Client: The target is a carrier domain-containing protein from Streptomyces, possibly just one domain of it: MAEQLIVDALVRLIVRHFEMDPAQLSADSNLQHLGLDSIALAELLVVVEEETGIEVPLTDQAMPAGPEVTLAAVADYVARFTDESTRAVLHTLAAAPADVDA

The starting design is a 70-residue minibinder: SPPTAQELMDLIRAFIELVRASPPEVRPAHERALLAILEAFKSVVRRGASLEDRREIRRLLREAKRAIRQ

Co-folded model of the target and the binder:
Amino acid sequence: MAEQLIVDALVRLIVRHFEMDPAQLSADSNLQHLGLDSIALAELLVVVEEETGIEVPLTDQAMPAGPEVTLAAVADYVARFTDESTRAVLHTLAAAPADVDA
Amino acid sequence: SPPTAQELMDLIRAFIELVRASPPEVRPAHERALLAILEAFKSVVRRGASLEDRREIRRLLREAKRAIRQ
Repeated sequence: MAEQLIVDALVRLIVRHFEMDPAQLSADSNLQHLGLDSIALAELLVVVEEETGIEVPLTDQAMPAGPEVTLAAVADYVARFTDESTRAVLHTLAAAPADVDA
Repeated sequence: SPPTAQELMDLIRAFIELVRASPPEVRPAHERALLAILEAFKSVVRRGASLEDRREIRRLLREAKRAIRQ
């Protein structure tokens, strides 16, 4: 549940920020194959913080890097910095049906 | 101490000129600097930067990314 919540939020932000087709995105999606390099990942994480308040470091050694980074790996990284209050924001974002019709 | 939104805009503009004047072998250093600039942007947003300032900073960041990658 928590990991899927974060994956869902990341997908929504990638679709909006990078204008990608949501049909191309899943937890198993490889960022390099999507054309998202390390700078694009950093930009995504800035958007995550802006939308959710989760303070995700961009220079932490544990930040996913390399040719095999998946969206799930990014979600796992974000989860490390998620707490009770920011998790409530993720639930609100995911449960805002008036603003988001899937 | 973290910069104001205006200070960050000025810094990004100077950074773009530096990148354009630099040989390609220093690109990894420029990419690291861009990550630090993105960290500073998070601080500016957290401190309540206006939507207009945030929009301009994002525009400058796109320009910086293009300059690194050309």

What does the site look like?

Consultant: The target offers a hydrophobic patch of I39, A42, V46 and L58, bordered by acidic D37, E43, E49 and E50. Binder helix 2 covers the patch, while lysines and arginines on helices 2 and 3 pair with the acids. All structures and binding effects here are model predictions, and experiments might show otherwise.

Client: Each variant is compared with its parent, the best design so far. In helix 3, binder K65 rests on target I39 and forms a salt bridge with target E43. What does K65F do?

Consultant: It is predicted to weaken binding greatly. No reliable pose emerges, but phenylalanine cannot form the salt bridge, which is a likely cause.

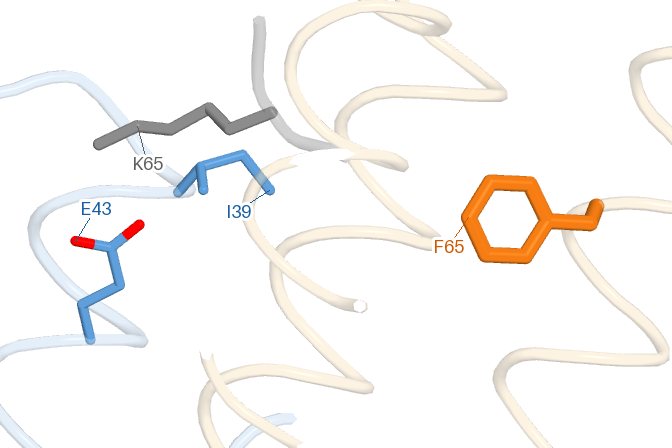
K65F is laid onto the parent's pose, with the old side chain gray, the new one orange, and target I39 and E43 blue. Only one of the repeated predictions is pictured each time, with dashes for its possible hydrogen bonds; the discussion ignores those that don't recur across predictions.

Client: In helix 2, binder L34 also touches target I39. What about L34Y?

Consultant: Computed binding goes up, and this becomes the parent. Tyrosine keeps that contact and adds a hydrogen bond to target E43, while binder L38 now reaches target L58. A ring with a hydroxyl probably suits this border between nonpolar and acidic surface.

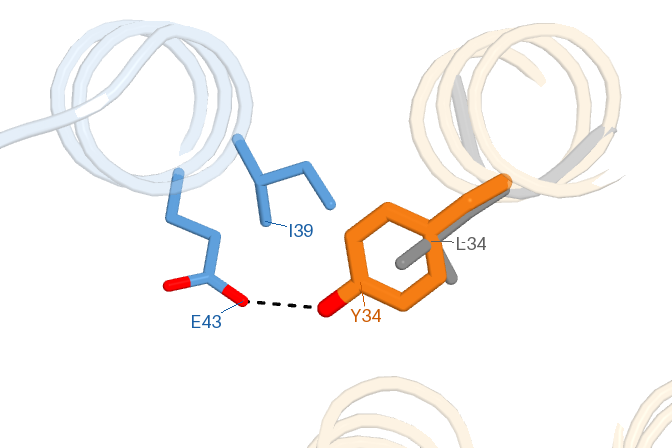
L34Y is shown with target I39 and E43.

Client: Binder R46, in helix 2, pairs with target E49 and lies against target E55. How does R46L fare?

Consultant: It is predicted to be strongly deleterious. The binder has no dependable placement, perhaps because leucine brings no positive charge to these acids.

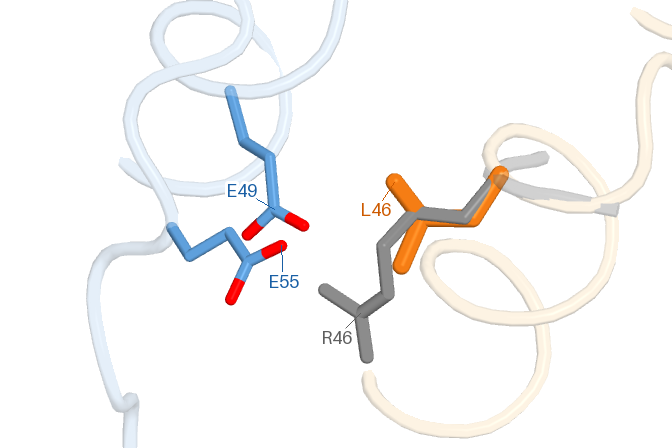
R46L is shown with target E49 and E55.

Client: Binder E39, in helix 2, touches target L58 and hydrogen bonds to its backbone. And E39Q?

Consultant: Computed binding goes down. Glutamine still touches the leucine, but the hydrogen bond disappears, which may account for the cost of such a similar side chain.

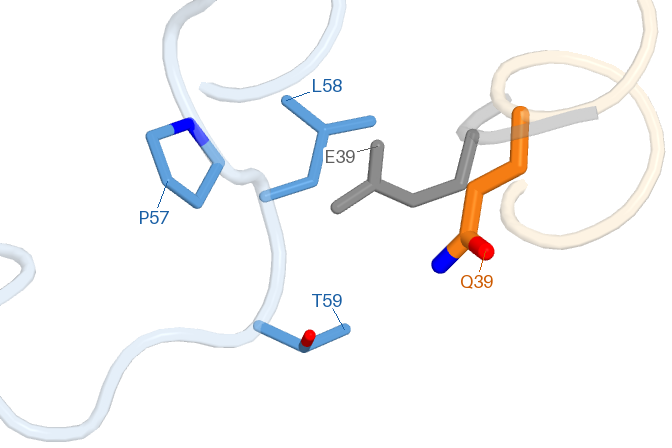
E39Q appears beside target P57, L58 and T59.

Client: Binder K42, in helix 2, contacts target V46, E49 and L58, with a salt bridge to that glutamate and a hydrogen bond to the target's V56 backbone. What happens with K42F?

Consultant: Predicted binding drops sharply, and the pose is uncertain. Lysine seems to do two jobs, packing with its carbon chain and bonding with its charged tip, and phenylalanine cannot do the second.

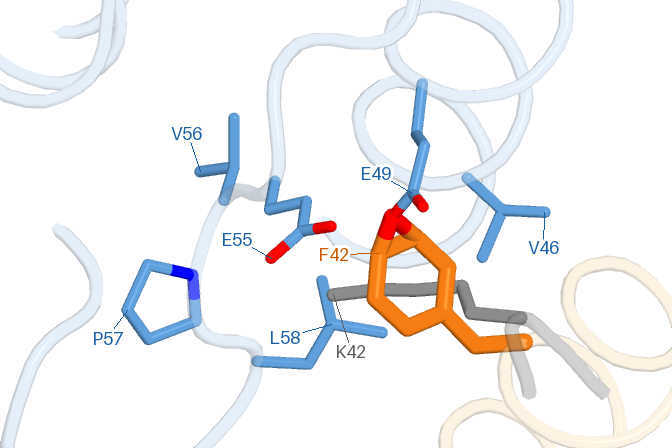
K42F is shown among target V46, E49, E55, V56, P57 and L58.

Client: Binder K65 now lies against target I39 and E43, still with its salt bridge. What about K65I?

Consultant: This substitution is predicted to be highly deleterious, and no convincing complex forms. With both an aromatic and an aliphatic replacement faring badly, the missing charge is the likely common cause.

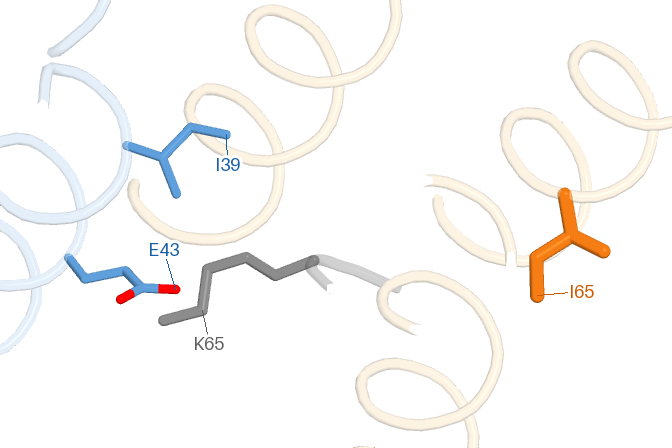
K65I is laid onto the parent's pose beside target I39 and E43.

Client: Binder L38, in helix 2, sits among target A42, E43, V46 and L58. What does L38F do?

Consultant: Computed binding falls steeply. There is no trustworthy pose to inspect, but the ring may be too bulky or rigid for a space that leucine fits.

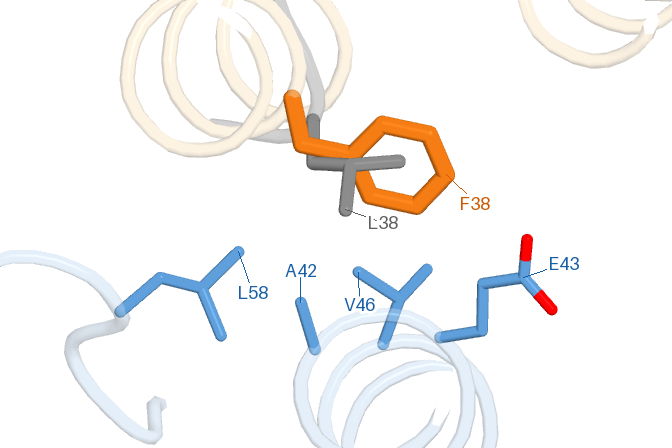
L38F is shown with target A42, E43, V46 and L58.

Client: Binder Y34 touches target I39 and hydrogen bonds to target E43. How about Y34N?

Consultant: It is predicted to weaken binding. Asparagine only grazes the isoleucine and makes no such bond, and binder R46 stops resting on target E55. Polarity without tyrosine's reach appears insufficient.

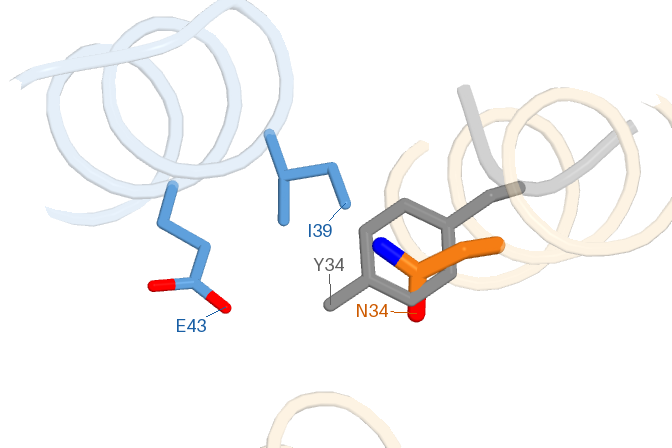
Y34N appears beside target I39 and E43.

Client: Back at binder E39, with its packing and backbone bond to target L58, what does E39F give?

Consultant: A large loss in computed binding. The pose is unresolved, so the reason is uncertain, though phenylalanine's side chain cannot make that hydrogen bond.

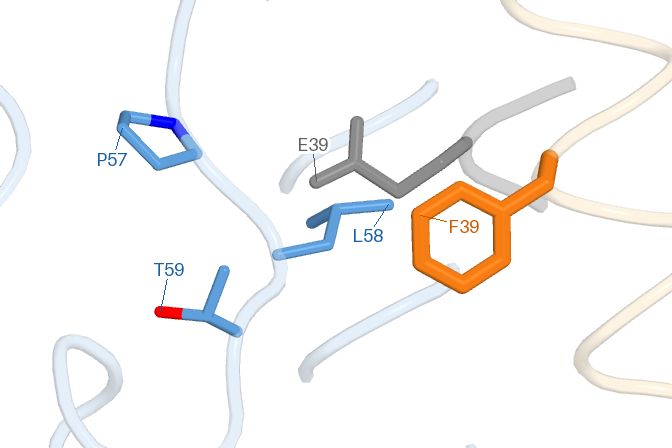
E39F is shown with target P57, L58 and T59.

Client: Binder V45, in helix 2, leans on target E50. And V45Y?

Consultant: It is predicted to be deleterious. Tyrosine keeps the contact and adds a hydrogen bond to that residue's backbone, so the contacts do not explain the loss.

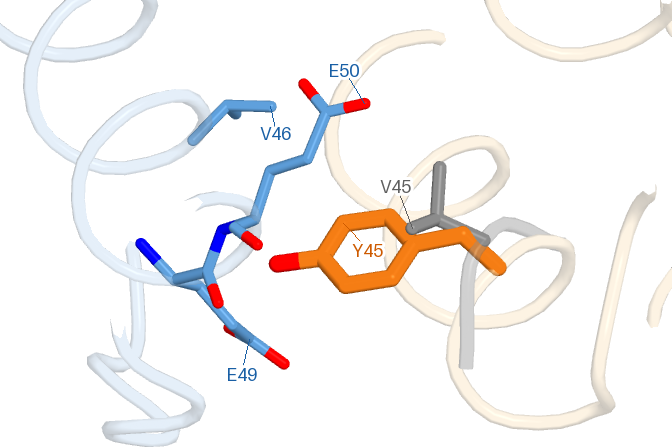
V45Y is shown with target V46, E49 and E50.

Client: What if E39W replaces the binder glutamate that bonds to the backbone of target L58?

Consultant: Computed binding goes down. Tryptophan lies against target L58 and T59 without the hydrogen bond. Binder L38 also loses target L58, and binder K65 loses target I39, suggesting that the large ring disturbs packing elsewhere.

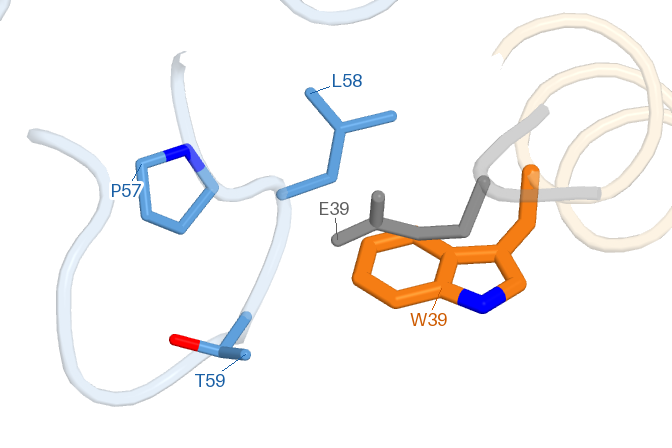
E39W appears beside target P57, L58 and T59.

Client: Binder R58, in helix 3, forms a salt bridge with target E50. What does R58K do?

Consultant: It is predicted to strengthen binding, so the parent is now L34Y+R58K. Lysine keeps the bridge, and binder L35 picks up contact with target I39. The shorter side chain may let the helices settle better, although the contacts offer little explanation.

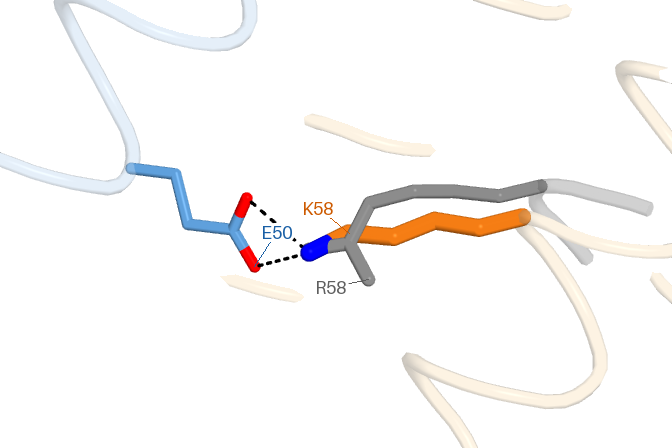
R58K is shown with target E50.

Client: Binder E17, in helix 1, has no lasting contact with the target. What about E17R?

Consultant: It is predicted to be neutral and is not carried forward. Arginine makes no lasting contact either, so added positive charge seems to do little this far from the site.

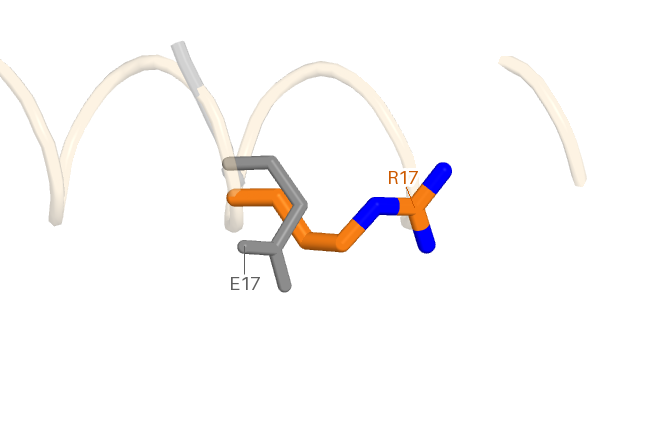
E17R is shown with no target residue near enough to draw.

Client: In this parent, binder R46 bridges to both target E49 and E55 and rests against the latter. How does R46I fare?

Consultant: It is predicted to weaken binding severely. Isoleucine just brushes target E49, while binder L35 loses target I39 and binder L38 loses target E43. As with leucine, losing the charge pairing is the probable cause.

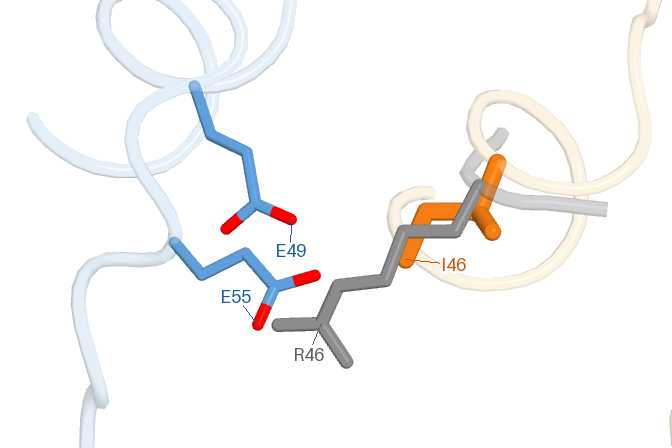
R46I appears beside target E49 and E55.

Client: Binder E39 still touches target L58 and bonds to its backbone. And E39T?

Consultant: Computed binding goes far down. Threonine hardly reaches that leucine, and binder L38 loses contact with it too. Smaller, similar and larger replacements all fare worse, so glutamate's combination of length and charge may be what suits this spot.

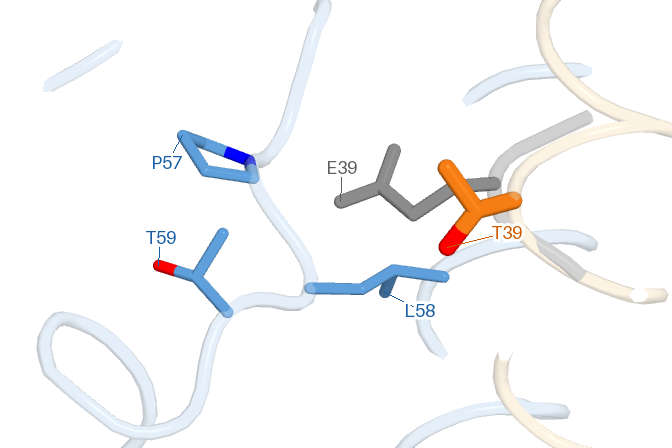
E39T is shown with target P57, L58 and T59.

Client: Binder R54, in helix 3, makes another salt bridge to target E50. What happens with R54N?

Consultant: The substitution is predicted to be deleterious. Asparagine has no persistent target contact, presumably being too short and uncharged. Binder L35 gains a contact with target A42, which apparently does not compensate.

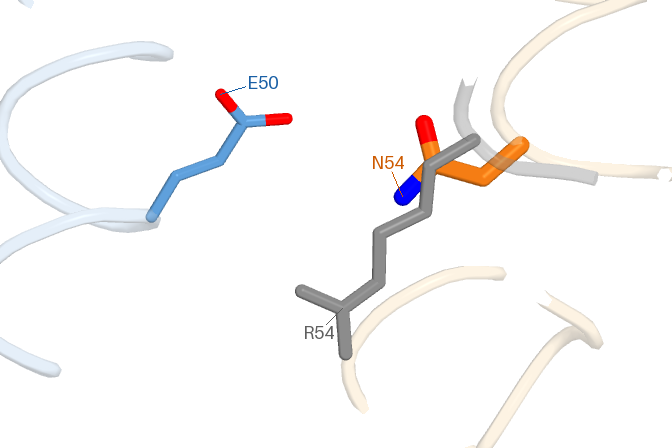
R54N is shown with target E50.

Client: What does R46D do to the binder position that pairs with target E49 and E55?

Consultant: Computed binding drops heavily. Aspartate puts a negative charge near both acids and probably repels them. Binder L38 loses target L58, binder E39 loses its backbone bond, and binder K42 no longer packs against target E49. All three replacements point to a need for positive charge here.

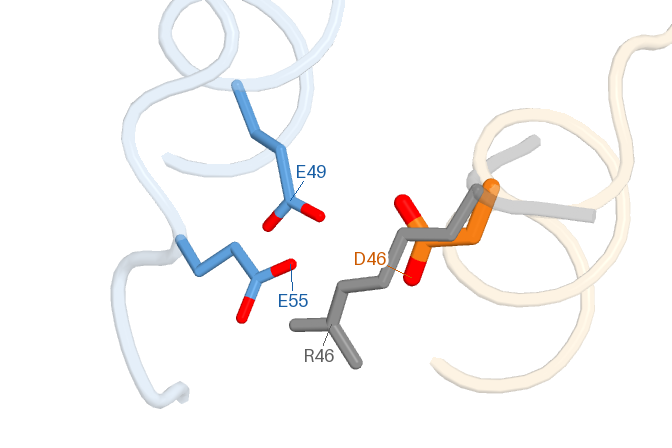
R46D appears beside target E49 and E55.

Client: Binder E31, in helix 2, rests on target I39. How about E31D?

Consultant: It is predicted to weaken binding. Aspartate keeps the contact, and binder R54 and K58 gain packing against target E50. However, binder L38 loses target L58, binder E39 loses its backbone bond, and binder K65 loses target I39. The shorter side chain may shift how the binder sits.

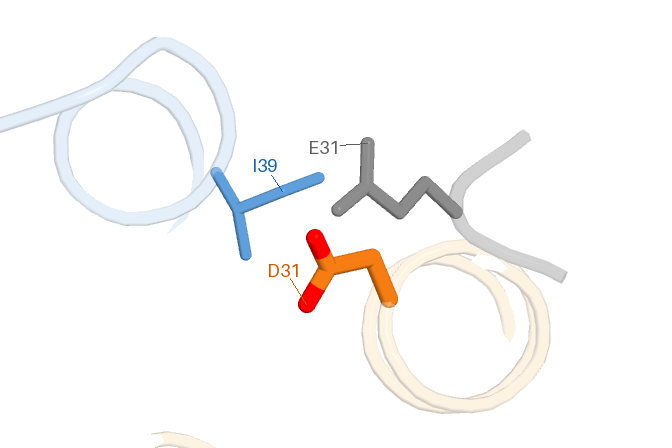
E31D is shown with target I39.

Client: Binder K65 contacts target I39 and E43, forming a salt bridge with the latter. What does K65R do?

Consultant: It is predicted to be strongly beneficial and is carried forward. Arginine keeps those interactions and also reaches target F18 and A40. Binder F41 and R54 gain packing against target E50, and binder K58 against target H17. In exchange, binder L35 loses target I39, binder L38 loses target L58, and binder E39 loses its backbone bond, so these contacts are not indispensable. Arginine probably helps by covering more surface while keeping the charge that phenylalanine and isoleucine lack.

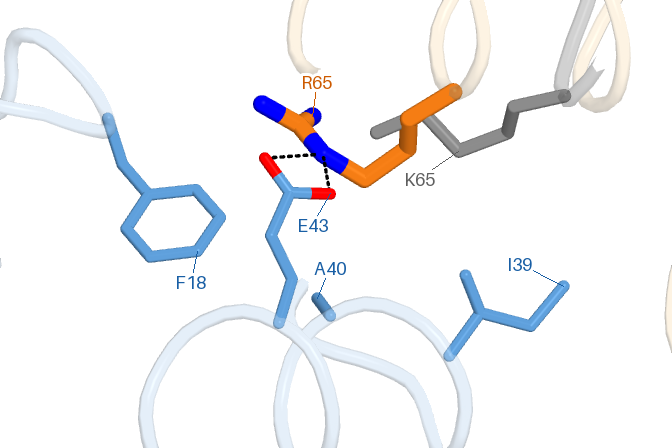
K65R is shown with target F18, I39, A40 and E43.

Client: Which design ranks highest overall?

Consultant: L34Y+R58K+K65R, with a confidently modelled interface and far stronger predicted binding than the start: SPPTAQELMDLIRAFIELVRASPPEVRPAHERAYLAILEAFKSVVRRGASLEDRREIKRLLREARRAIRQ

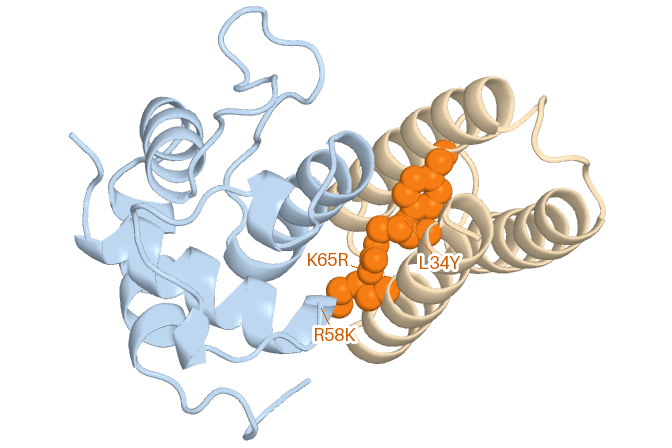
The whole complex is shown with the target pale blue, the binder pale orange, and side chains that differ from the start as orange spheres.

Client: What does this target want from a binder?

Consultant: The predictions favor closely fitted packing surrounded by positive charges. On binder helix 2, that means leucine at 38 against target A42 and V46, and tyrosine at 34 to span target I39 and E43. Binder K42 and R46 both pair with target E49. The binder also does better with glutamate at 31 and 39 and valine at 45 than with the alternatives tried, for less certain reasons.

On binder helix 3, they favor arginine at 54 and lysine at 58 facing target E50, and arginine at 65 to pair with target E43 while covering target F18, I39 and A40. Lysine and arginine are not interchangeable, as the preference depends on the position. In the best design, binder R55, R62 and R66 also reach target D101, H17 and E19 respectively, though no variant tests them.

The predictions argue against hydrophobic replacements for the binder's positive charges at 42, 46 and 65, an acid at 46, aromatic rings at 38, 39 and 45, and short polar side chains at 34, 39 and 54.